# Side-chain substitutions in a minibinder against an HxlR-type protein

We start with a 63-residue minibinder that lays its second helix across the target, an HTH hxlR-type domain-containing protein from Actinomycetes. Every structure and every effect on binding here comes from computed models of the complex, not from measurement.

Target sequence: MTTQRIDPGEVPGRPCSIAASLQVVGDRWALLAIREVTFGNHRFRQIAKNTGAPTDRLSARLKGLVAAGVMERRPLPDEPRHEGYYLTDAGRDLVGVLRELLRWGDRWITTSPSMRLRHHDHEFTPRAVCAHCGEAADRDDVELEVTADGWTLEGPSTP

Starting binder: MTKEERIKFLKERIEKLEKMHEEAREIMEKYGLEKDQAMSNLLADYWKMIDIAEDELEKVEAE

At one end of this helix, binder residues S40, N41, A44 and D45 meet the target's K63 and R73. In the middle, the binder's W47 leans on a target loop at R81 and H82, while K48 and I52 touch target F44 and T55. Farther along, acidic binder side chains pair with target R43 and R45. Each mutant is built on, and compared with, the best design so far, which we call the template.

## 1. W47I

W47I, in the middle of helix 2, is expected to enhance affinity. The tryptophan lies against target R81 and H82, whereas isoleucine contacts the strand residues R73 and E83. Binder N41 and A44 let go of R73, but on helix 1, E18 and H21 gain hydrogen bonds to target H82 and E83. The smaller side chain may let that helix approach. This mutant becomes the template.

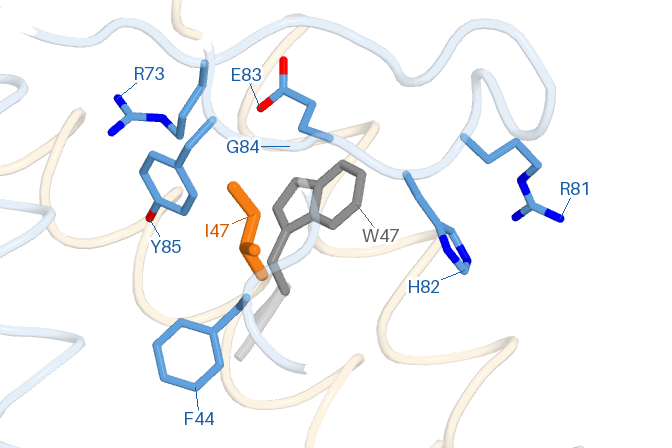
W47I near target R73, R81, H82 and E83, with the old side chain gray, the new one orange and target residues blue. Each close-up shows one of several predicted models, with close polar atoms joined by dashes; the description keeps to bonds found in a majority of the models.

## 2. R25N

With R25N, on helix 1, predicted binding is greatly reduced. The arginine forms a salt bridge with target E83, and with asparagine the binder cannot be placed reliably. A short, neutral amide probably lacks both the reach and the charge for this job.

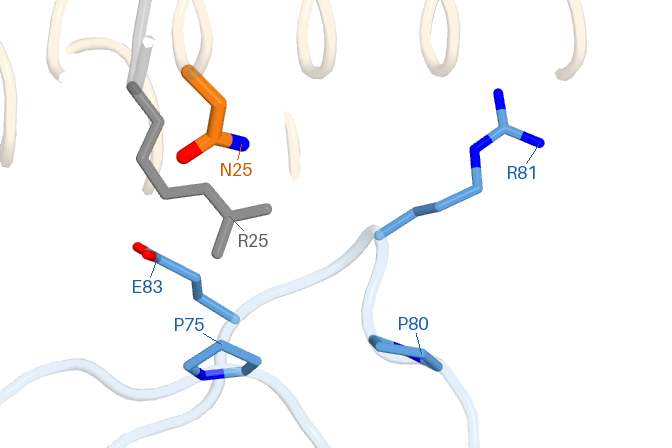
R25N beside target P80, R81 and E83.

## 3. K48Q

K48Q, on helix 2, gives a poorer predicted binder. Lysine touches target F44 and pairs with D56. Glutamine keeps F44, adds T55 and hydrogen-bonds to S59, but these contacts apparently fail to repay the lost salt bridge.

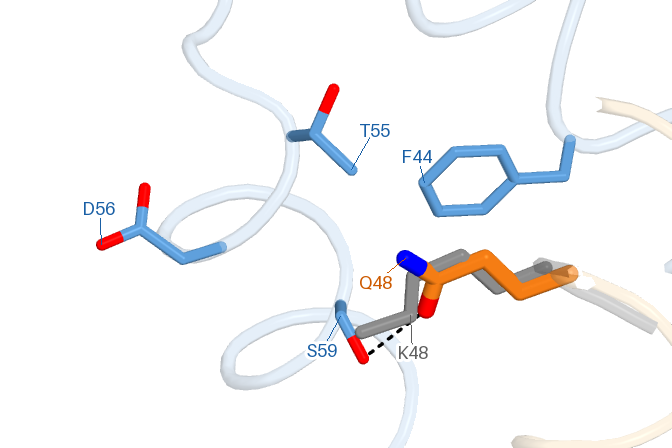
K48Q among target F44, T55, D56 and S59.

## 4. N41W

N41W is predicted to be very harmful. The asparagine, early in helix 2, rests against target K63. Tryptophan leaves us without a dependable model of the complex, perhaps because its large ring does not fit beside the target helix.

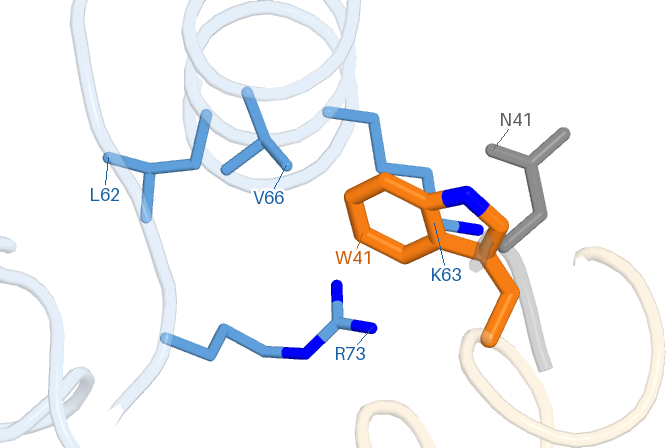
N41W near target K63, V66 and R73.

## 5. D45T

One turn along, D45T is expected to reduce affinity sharply. Aspartate makes a salt bridge with target K63, which neutral threonine cannot do, and the binder's placement becomes uncertain. That charge pair may anchor this end of the helix.

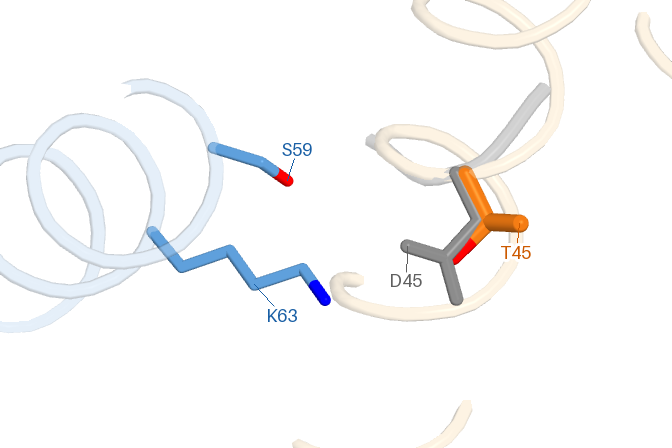
D45T, laid onto the template's pose, with target S59 and K63.

## 6. S40T

S40T makes a much poorer predicted binder. The serine, on helix 2, hydrogen-bonds to target R73. Threonine retains a hydroxyl, yet no convincing complex emerges. Its extra methyl group may crowd the site, or its branching may suit the helix less well.

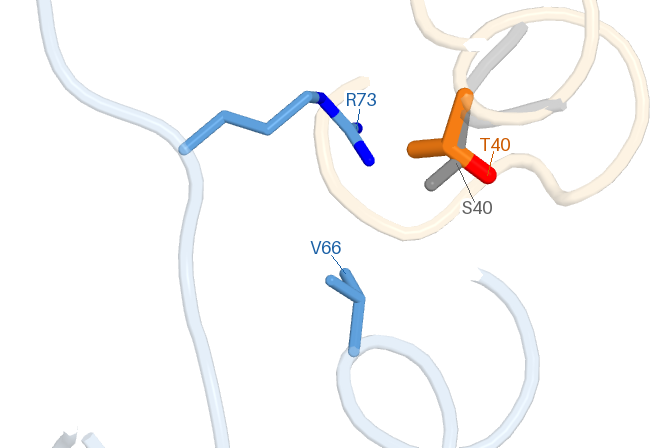
S40T, overlaid on the template's pose, with target V66 and R73.

## 7. D51Y

Predicted binding is improved by D51Y, on helix 2. Aspartate pairs with target R43 and hydrogen-bonds to the backbone of F44 and R45. Tyrosine trades those polar links for packing across F44, R45, A48 and T55, suggesting that this patch suits a broad ring.

Nearby contacts shift too: binder I47 replaces K48 against target F44, E54 loses target R43, and helix 1 makes further contact with target P80 and R81. We carry D51Y forward.

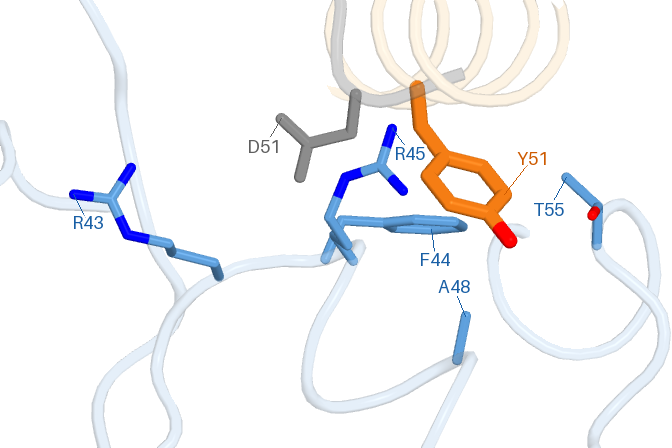
D51Y against target R43, F44, R45, A48 and T55.

## 8. E22K

E22K, a charge reversal on helix 1, is predicted to be harmful. Glutamate lies along target R81 and forms a salt bridge with it. Lysine finds no lasting partner, plausibly because the arginine repels it. Binder D55 also loses its pairing with target R45.

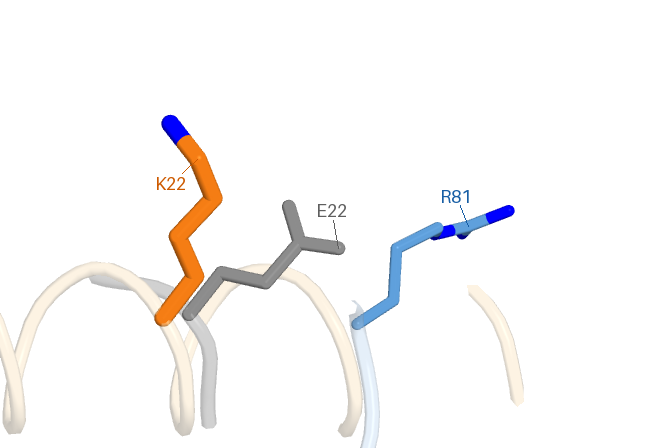
E22K next to target R81.

## 9. K48M

With K48M, predicted binding is essentially unchanged. Methionine gives up the salt bridge to target D56, keeps T55 and S59, and adds F44. Nonpolar packing may make up for the missing charge in a way that polar glutamine, on the earlier template, does not. The template keeps its lysine.

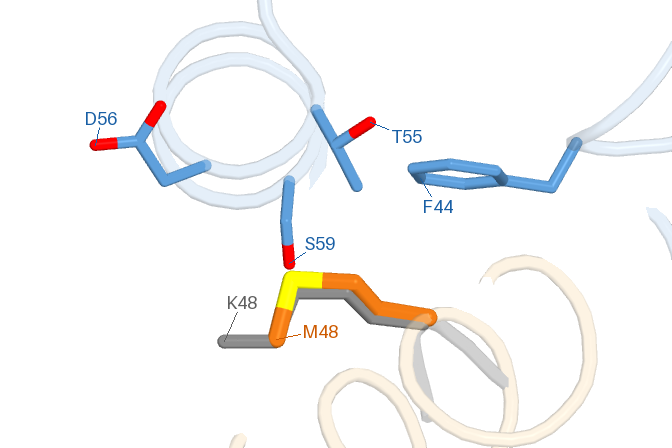
K48M among target F44, T55, D56 and S59.

## 10. D45L

D45L is expected to reduce affinity greatly. Leucine generally favors helices, but it cannot form the salt bridge to target K63, and the bound arrangement is again unresolved. Taken with threonine, this points to a need for the negative charge.

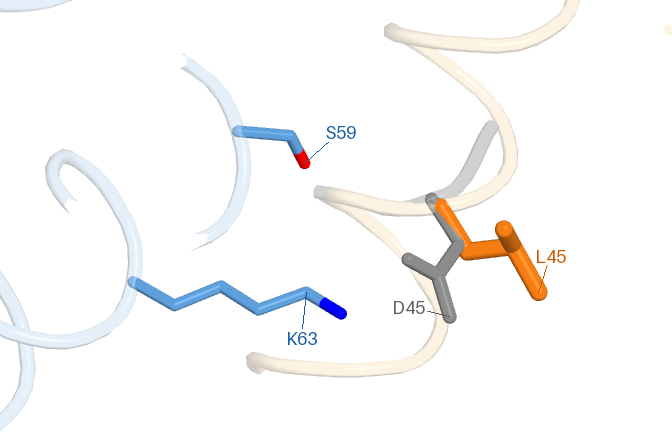
D45L, placed on the template's pose, with target S59 and K63.

## 11. E18R/E54H

The double mutant E18R/E54H is a far poorer predicted binder. In the template, E18 engages target R81 and H82, and E54 pairs with target R45. The mutant has no trustworthy placement. Both substitutions remove an acid facing an arginine, so we cannot tell how much each contributes.

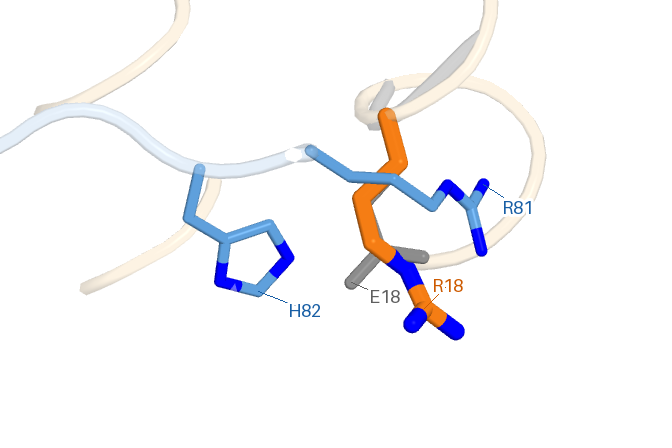
E18R, laid onto the template's pose, with target R81 and H82.

## 12. E22L/M28E

E22L/M28E, both on helix 1, is predicted to be helpful. Leucine loses the salt bridge to target R81 but still rests against it, so packing may be enough here. Position 28 has no persistent target contact before or after, while binder L43 gains one with target R73. Neither substitution is tested alone, and both enter the template.

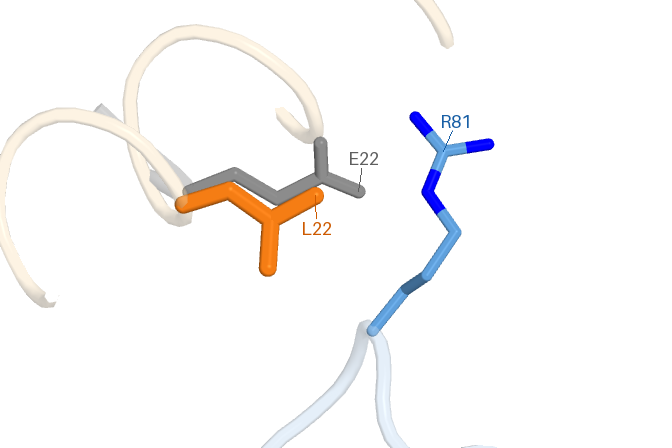
E22L alongside target R81.

## 13. H21Y/Q37F

Predicted binding is strongly reduced with H21Y/Q37F. Tyrosine, like histidine, hydrogen-bonds to target E83, and it also reaches that residue's backbone. On helix 2, phenylalanine settles against target A67, which glutamine only grazes.

Elsewhere, however, binder E18 loses its salt bridge to target R81, L43 leaves target R73, and E28 comes near the like-charged target E83. The larger rings, singly or together, may push the interface out of alignment.

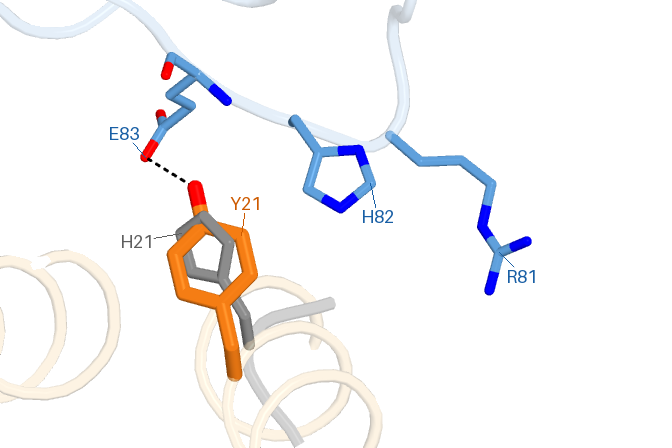
H21Y near target R81, H82 and E83.

## 14. A44M

A44M, on helix 2, is predicted to be very harmful. Alanine sits against target K63, and methionine extends to S59 as well. Despite new polar contacts from binder E28 and N41, the E18 salt bridge to target R81 disappears, as do hydrogen bonds from H21 to target E83 and from the S40 backbone to target R73. Alanine's small size probably lets both helices seat properly.

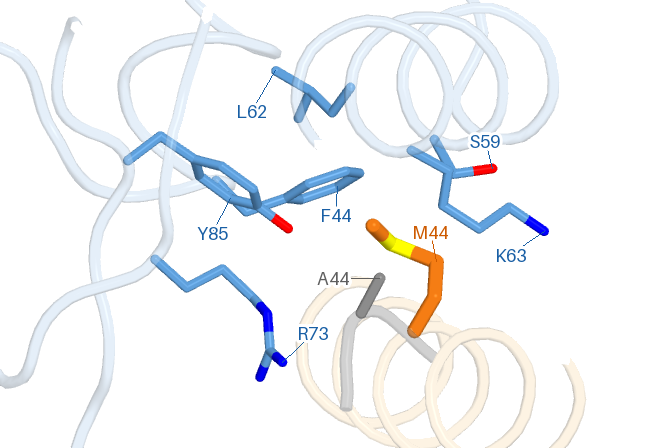
A44M with target F44, S59, K63 and R73.

## 15. H21R

H21R yields a much poorer predicted binder. Arginine replaces histidine's hydrogen bond to target E83 with a salt bridge and reaches the backbone of R81. Meanwhile binder L22 loses R81, and R25 loses its hydrogen bonds to the target loop's backbone. The longer side chain seems to gain its contacts at its neighbors' expense.

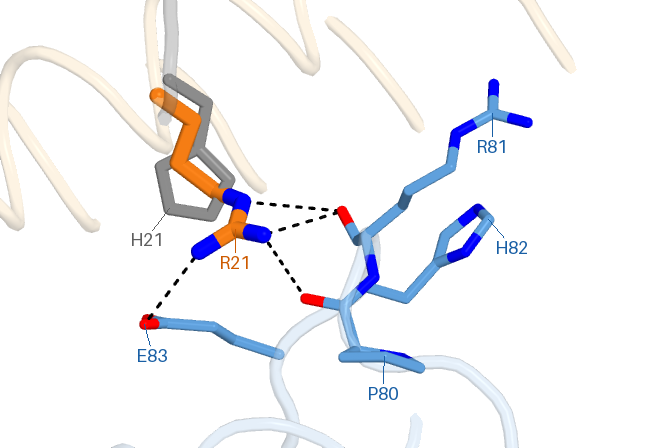
H21R beside target P80, R81, H82 and E83.

## 16. R25M/I52V

R25M/I52V is expected to reduce affinity markedly. Methionine keeps none of the arginine's links to target P80, R81 and E83, and the shorter valine on helix 2 no longer reaches target T55. The binder's S40 backbone also releases target R73. R25N makes the arginine a likely cause, though I52V may contribute.

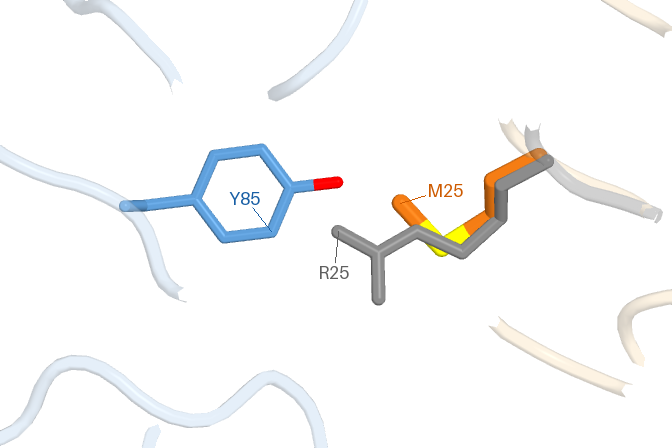
R25M, with the old binder laid onto the new pose and target Y85 drawn.

## 17. E18V/I47N

With E18V/I47N, predicted binding is reduced. Valine still touches target R81 and H82, but without glutamate's salt bridge or hydrogen bond. Asparagine hydrogen-bonds to target Y85 in place of isoleucine's packing against F44, R73, E83 and Y85. Binder E54 also loses target R45. Either substitution could account for the decline.

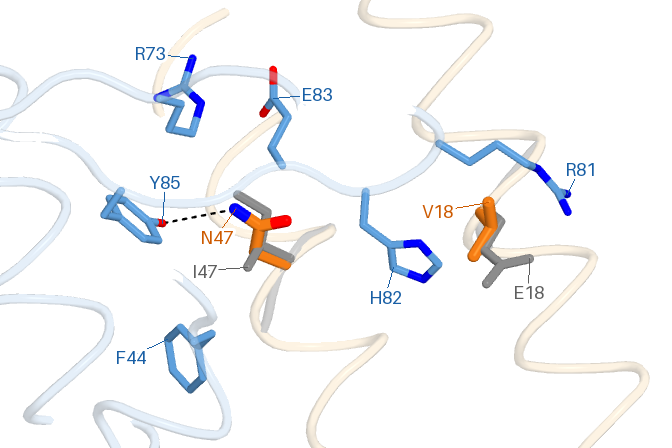
E18V/I47N with target F44, R73, R81, H82, E83 and Y85.

## What this target wants from a binder

The best design in the series carries E22L/M28E/W47I/D51Y. It is a far better predicted binder than the start, with a confidently modelled interface.

Final binder: MTKEERIKFLKERIEKLEKMHLEAREIEEKYGLEKDQAMSNLLADYIKMIYIAEDELEKVEAE

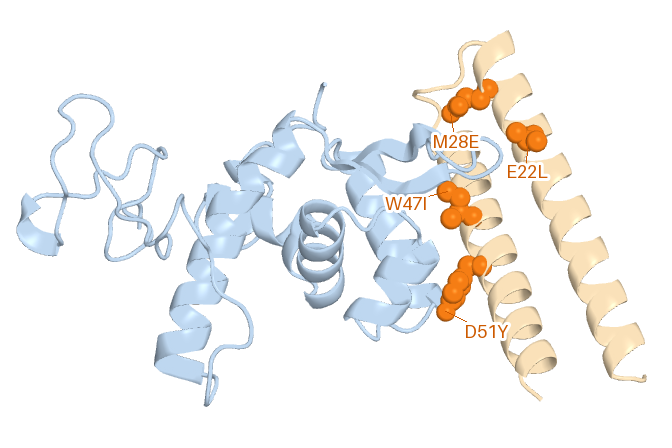
The final complex, with the target pale blue, the binder pale orange and side chains that differ from the start as orange spheres.

The predictions favor a hydrophobic center on helix 2, with isoleucine at 47 against target F44 and Y85 and tyrosine at 51 spanning F44, R45, A48 and T55. Acids flank this center: D45 for target K63, and E54 and E58 for target R45. Positions 40, 41 and 44 fare best with their compact serine, asparagine and alanine, while 48 accepts lysine or methionine.

On helix 1, the models favor glutamate at 18 for target R81 and H82, histidine at 21 for E83, and arginine at 25 for E83 and the loop backbone. Position 22 appears to suit a side chain that lies against R81 without a positive charge.

The predictions argue against removing the charge at 25 or 45, placing positive residues opposite target R81, and adding bulk at 21, 40, 41 or 44. A larger side chain can gain contacts of its own and still lower predicted affinity when its neighbors lose theirs.